# Fitting a nanobody to the helices and strand edge of a STAS/SEC14 domain

The site on this STAS/SEC14 domain-containing protein from Reyranella poses a mixed chemical problem. A binder must cover nonpolar helical surface, satisfy the backbone of an adjoining strand and accommodate charges of both signs. All structures and binding outcomes here are computed predictions, not assay results.

Target sequence: MLYWIIDSRKRLVTHTAEGELTRGDLTAYFDAVTAADAWSWRKLFDARKARPTMTAEDLMAIGVRIRAQHARGVAGPIAIVLPEVESDTFTRLLGFIAVADRPMRVFKTLDPARQWIETT

Starting nanobody: QVQLVESGGGSVQAGGSLRLSCAASGRTGRSLGMAWFRQAPGKERENVAVIFGSGGSTYYAESVKGRFTISRDNAKNTVYLQMNSLKPEDTAVYYCAANFLSRTGDSWIVSPRYWGQGTQVTVSS

Predicted starting complex, target first:
Amino acid sequence: MLYWIIDSRKRLVTHTAEGELTRGDLTAYFDAVTAADAWSWRKLFDARKARPTMTAEDLMAIGVRIRAQHARGVAGPIAIVLPEVESDTFTRLLGFIAVADRPMRVFKTLDPARQWIETT
Amino acid sequence: QVQLVESGGGSVQAGGSLRLSCAASGRTGRSLGMAWFRQAPGKERENVAVIFGSGGSTYYAESVKGRFTISRDNAKNTVYLQMNSLKPEDTAVYYCAANFLSRTGDSWIVSPRYWGQGTQVTVSS
Repeated sequence: MLYWIIDSRKRLVTHTAEGELTRGDLTAYFDAVTAADAWSWRKLFDARKARPTMTAEDLMAIGVRIRAQHARGVAGPIAIVLPEVESDTFTRLLGFIAVADRPMRVFKTLDPARQWIETT
Repeated sequence: QVQLVESGGGSVQAGGSLRLSCAASGRTGRSLGMAWFRQAPGKERENVAVIFGSGGSTYYAESVKGRFTISRDNAKNTVYLQMNSLKPEDTAVYYCAANFLSRTGDSWIVSPRYWGQGTQVTVSS
């Protein structure tokens, strides 16, 4: 499950994964951010409770979507909080997120991630 | 200050094989993974293969699956692309790419993507 808040006043998109994280969850998220014209906004991804279930094919499709959108307009900076339970699938997802050349940091805990992204 | 240098490109006939190398030098740090991309004339650069730093897992574009193999020599900071059963549509400039992690306290900065200068692969009918 993935849910998000698009905050126009802060120009900040916060998205949180809890439990199973699928390609469909990320596709719906990308569609919402695109519809809100917020692709260039700062992003905070809280994945602490995420359990990603994406296949290699899903991950490539996600990477293609990110690169295509970045070519149309530069993606905003992203802070990512790692899953508490180690996940090889999430580590692979990080590699596809990184294909968009934008400021990107990875954190173990939420507070420093929020501090960094809100001052970027 | 990371340099990526590709080598091993050249001309071959359809059905032939080539092996590309990409050596990383400089202050590399830990890699998220290394990838091969290609760009044919008049086309967008596309991802061909990825090898992840953790576990050595691989990914291939559908157009090359079963024909190309990506591999890595961690001791040499070098990634390879073995290209078999080459087709004229594989003709492109091949680039290697990587992102690296720099530790800062309890977080990591992800570098911008580094790119090599590219190596030409030409497959004739």

Numbering is sequential along each chain rather than by antibody convention. Target residues are labelled as such, and all others belong to the nanobody.

## The helical face

The first candidate makes the replacement Y59T in CDR2, where Tyr59 rests on target Met60. Carrying Y59T, the binder is predicted to improve on the starting design, and it becomes the current lead. Thr59 touches target Ala56 and Met60. Elsewhere, Val50 meets target Phe96, Trp108 meets target Val85, and Arg103 no longer lies near the like charge of target Lys108. The smaller side chain may let the interface settle differently.

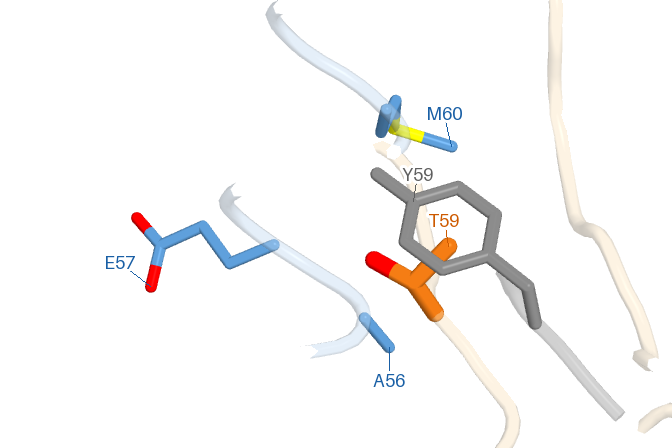
Y59T beside target Ala56, Glu57 and Met60, with the old side chain gray, the new one orange and target residues blue. Throughout, dashed lines are the polar contacts of just the one model drawn; only those that persist from model to model count as bonds in the text.

L32F and L101K replace CDR1 Leu32, which lies against target Thr91, Leu94 and Gly95, and CDR3 Leu101, which also touches target Leu94. The predicted effect is strongly unfavorable. No reliable binding arrangement emerges, perhaps because this nonpolar patch tolerates added bulk or charge poorly.

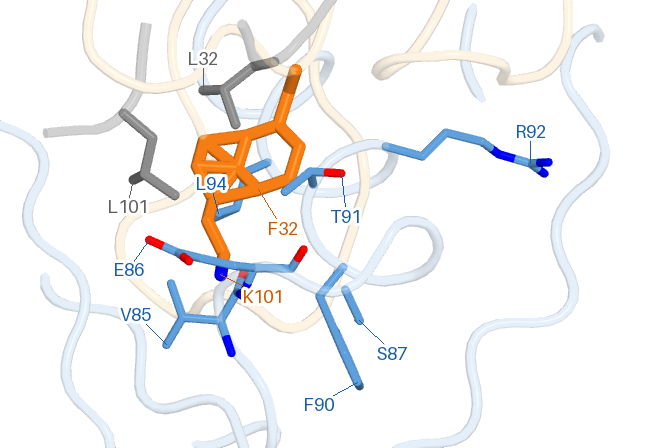
L32F and L101K overlaid on the earlier pose, near target Val85, Thr91 and Leu94.

G53Y adds a ring where CDR2 Gly53 grazes target Thr91. This variant's predicted engagement fades sharply relative to the current lead. Its placement is uncertain, and the loop may need glycine's small size or backbone freedom.

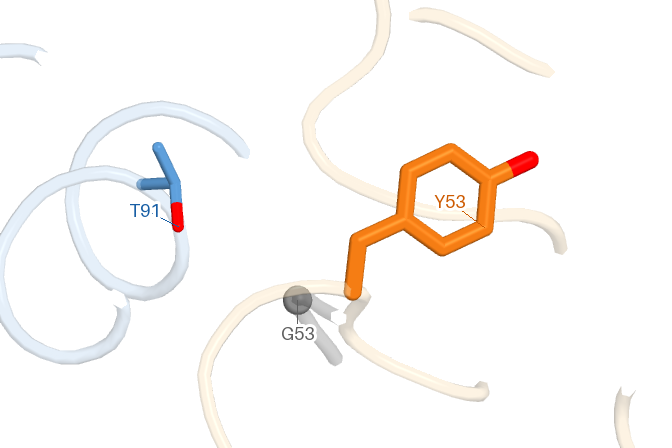
G53Y superimposed on the earlier pose, beside target Thr91.

## The strand edge and neighboring helices

S107D and I109R alter CDR3, where Ser107 hydrogen-bonds to target Arg105 and touches target Phe107, and Ile109 leans on that same arginine. Swapping in the pair is expected to leave a much weaker binder. No dependable complex results, and repulsion between Arg109 and target Arg105 is one possible cause.

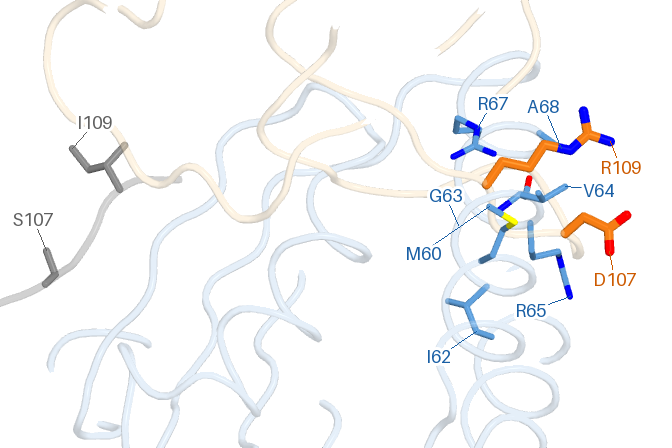
S107D and I109R overlaid on the earlier pose, with target Met60, Val64, Arg65 and Arg67.

N99T accompanies S107P, changing that serine and also Asn99, which hydrogen-bonds to the backbone of target Ala98. Carrying both, the binder is severely impaired in predicted binding and cannot be placed reliably. Threonine may fall short of the backbone, or proline may distort the loop beside the target strand.

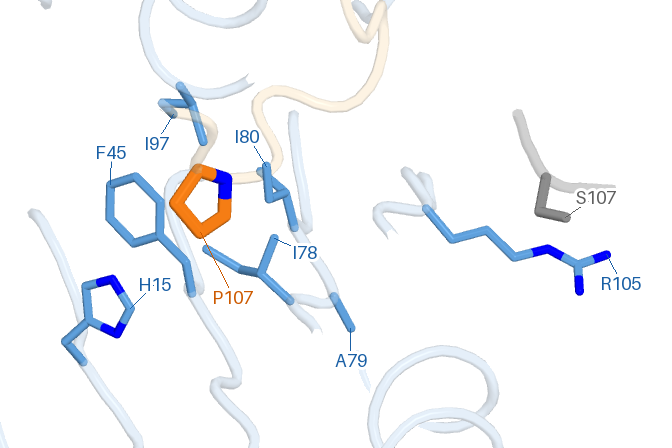
S107P superimposed on the earlier pose, with target Phe45, Ile80, Ile97 and Arg105.

L32Y alone replaces the leucine lying on target Thr91, Leu94 and Gly95. The computed effect is highly unfavorable. The new contacts are uncertain, but the close approach to the helix at target Gly95 plausibly suits leucine better than a larger ring with a polar tip.

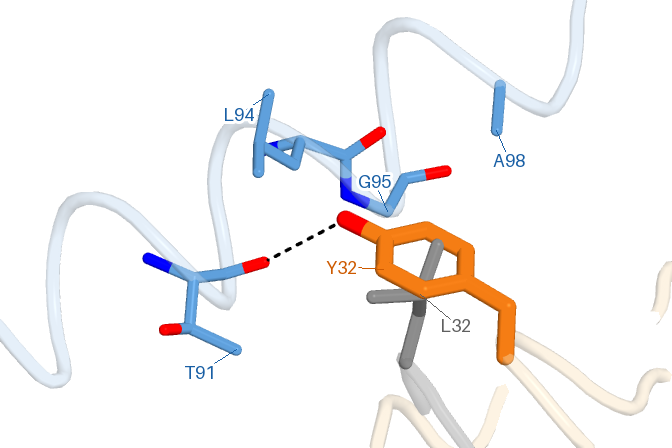
L32Y with target Thr91, Leu94, Gly95 and Ala98.

F52Y and W108M change two aromatic residues. Phe52 contacts target Ala56, Arg92 and Phe96. Trp108 lies against target Val85, Val106 and Lys108, hydrogen-bonds to target Glu86 and pairs its backbone with target Val106. The variant's modelled engagement falls steeply, leaving no credible arrangement. A buried hydroxyl or the missing indole could be responsible.

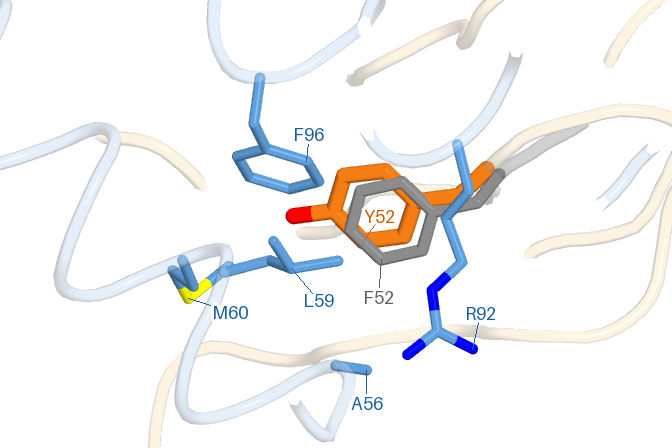
F52Y overlaid on the earlier pose, among target Ala56, Met60, Arg92 and Phe96.

S107M alone replaces the serine that contacts target Arg105 and Phe107. Swapping in methionine is predicted to leave a far weaker binder than the current lead. No trustworthy complex is available to show why.

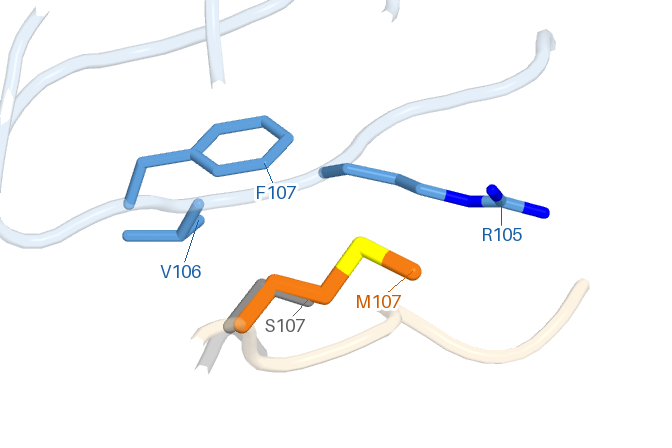
S107M beside target Arg105, Val106 and Phe107.

F52M removes the ring contacting target Ala56, Arg92 and Phe96, while L101F adds one where leucine meets target Leu94. With these replacements, predicted binding is greatly impaired, and the nanobody's position is unresolved. Both side chains remain hydrophobic, suggesting that shape matters at one or both positions.

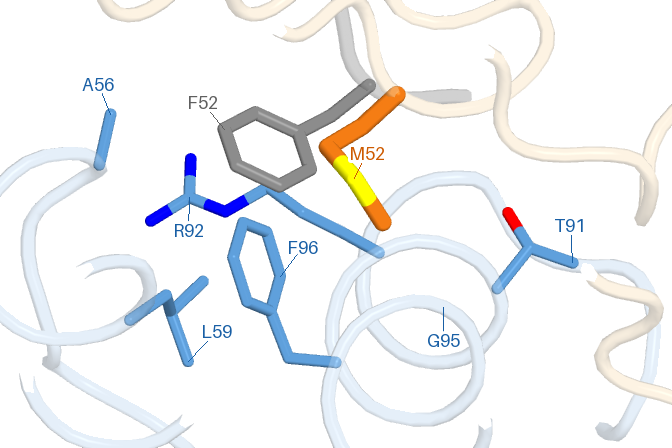
F52M superimposed on the earlier pose, near target Ala56, Arg92 and Phe96.

S57A and S107D replace a CDR2 serine that skims target Arg92 and the CDR3 serine bonded to target Arg105. The pair is computed to be unfavorable. Ala57 stays marginal, while Asp107 forms a salt bridge with target Arg105 and still touches target Phe107. Ile109 loses its contact with that arginine. The salt bridge may not repay the cost of stripping water from the charges.

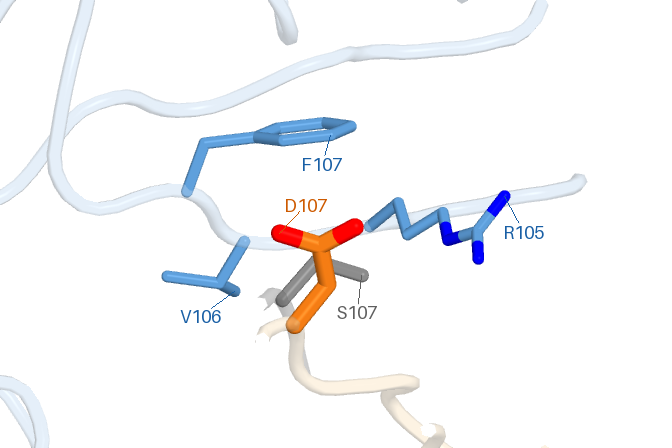
S107D beside target Arg105, Val106 and Phe107.

T59I and N99S alter the threonine on target Ala56 and Met60 and the asparagine bonded to target Ala98. This variant's engagement is predicted to fade. Ile59 adds contacts with target Leu59, Arg92 and Phe96, but Ser99 hardly reaches target Ala98, and Arg113 loses its backbone hydrogen bond to target Asp101. The lost bonds may outweigh the extra packing.

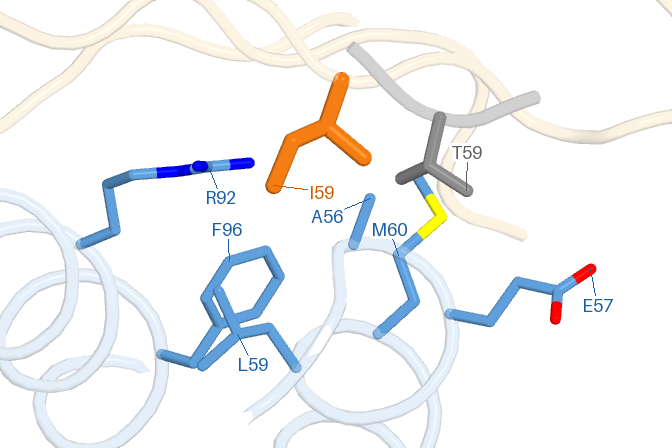
T59I among target Ala56, Leu59, Met60, Arg92 and Phe96.

S107Y changes the serine on target Arg105 and Phe107, and P112R changes a proline that brushes target Asp101. Swapping in both is expected to give a stronger binder, and this candidate becomes the current lead. Tyr107 contacts both of serine's partners without the hydrogen bond, Arg112 remains peripheral, and Ile109 no longer rests on target Arg105. A flat ring may suit the target's arginine and phenylalanine, although Arg112 could contribute through charge or loop shape.

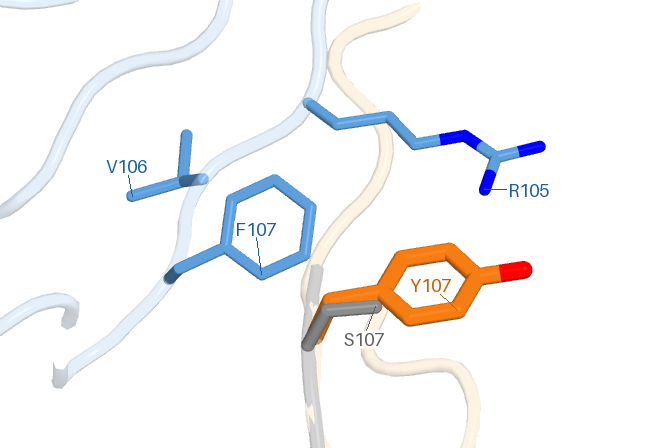
S107Y beside target Arg105, Val106 and Phe107.

## CDR1 and CDR2 along the helices

L32H replaces the leucine on target Thr91, Leu94 and Gly95, and S54R replaces a serine lightly touching target Asp88. The prediction is strongly unfavorable, with no well-defined complex. A polar ring may fit the leucine site poorly, though the long arginine could also interfere.

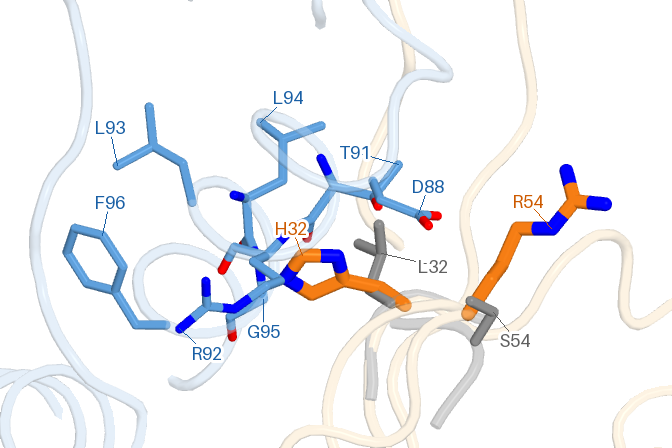
L32H and S54R overlaid on the earlier pose, with target Asp88, Thr91, Leu94 and Gly95.

T59Y restores tyrosine where threonine touches target Ala56 and Met60, while T104E changes a CDR3 residue with no persistent target contact. Carrying both, the binder improves in predicted binding and becomes the current lead. Tyr59 lies against target Glu57 and Met60, and Glu104 finds no steady partner. These contacts do not explain the gain, particularly as threonine was favored in the starting background.

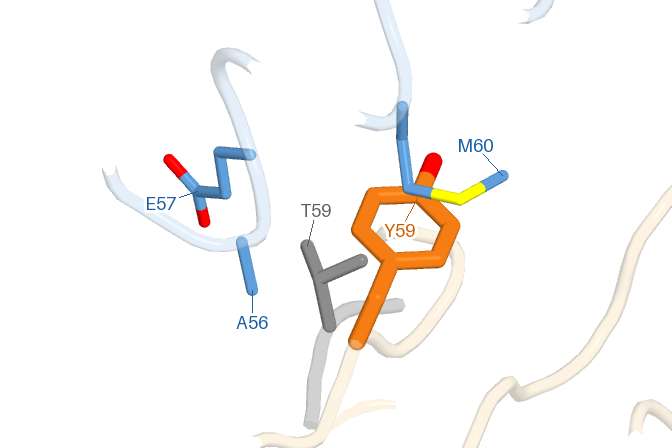
T59Y beside target Ala56, Glu57 and Met60.

## CDR3 along the strand

W108Y shrinks the ring of the residue that contacts target Val85, Glu86, Val106 and Lys108. The variant's predicted engagement fades markedly. Tyr108 keeps the backbone pairing with target Val106 but loses the packing and the hydrogen bond to target Glu86. Tryptophan's broad surface and ring NH therefore appear important.

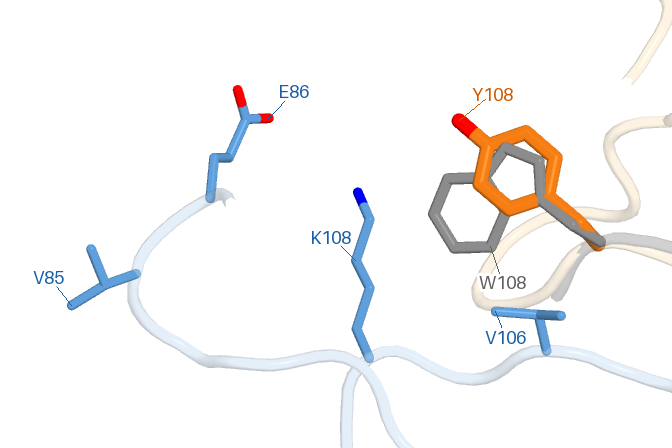
W108Y among target Val85, Glu86, Val106 and Lys108.

I109T replaces an isoleucine that now only grazes target Met104. Swapping in threonine is predicted to leave an about equally good binder, so the current lead stands. Thr109 skims target Met104 and Arg105, and Leu101 gains contact with target Val85. The side chain at position 109 probably contributes little in this background.

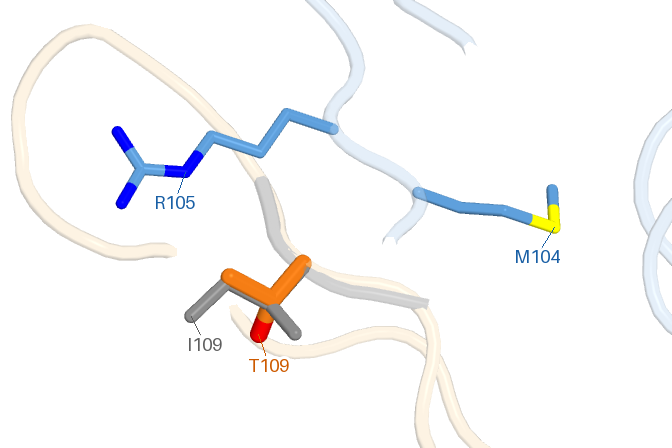
I109T beside target Met104 and Arg105.

## The whole interface

The best design carries T104E, S107Y and P112R, with position 59 back at tyrosine. It is predicted to bind far better than the starting nanobody, and its interface is modelled with moderate confidence.

Final nanobody: QVQLVESGGGSVQAGGSLRLSCAASGRTGRSLGMAWFRQAPGKERENVAVIFGSGGSTYYAESVKGRFTISRDNAKNTVYLQMNSLKPEDTAVYYCAANFLSREGDYWIVSRRYWGQGTQVTVSS

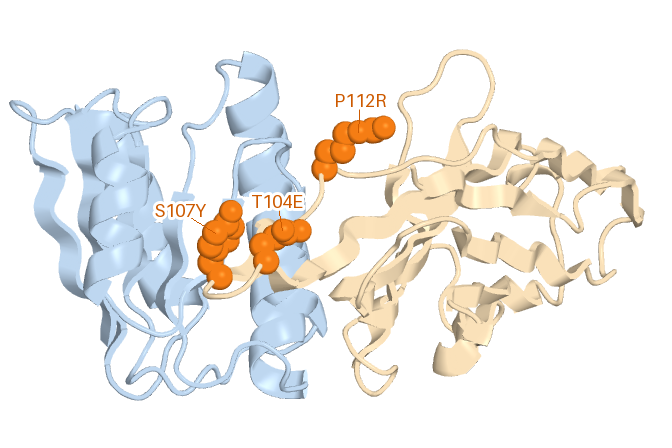
The final complex, with the target pale blue, the binder pale orange and side chains that differ from the start as orange spheres.

At the strand, the predictions favor backbone pairing of Trp108 and Val110 with target Val106 and Met104. They favor tryptophan's full ring at 108, and tyrosine at 107 against target Arg105 and Phe107, at least alongside Arg112. Position 109 accepts isoleucine or threonine.

On the helices, they favor leucines at 32 and 101 around target Leu94, phenylalanine at 52 against target Met60 and Arg92, glycine at 53, and asparagine at 99 to reach the backbone of target Ala98. Support for positions 52, 99 and 101 comes only from paired replacements. Position 59 can cover target Met60 with threonine or tyrosine.

The predictions argue against rings at 32 or 53, methionine at 107 and a smaller side chain at 108. They also discourage pursuing a new salt bridge or extra packing when established contacts are lost elsewhere.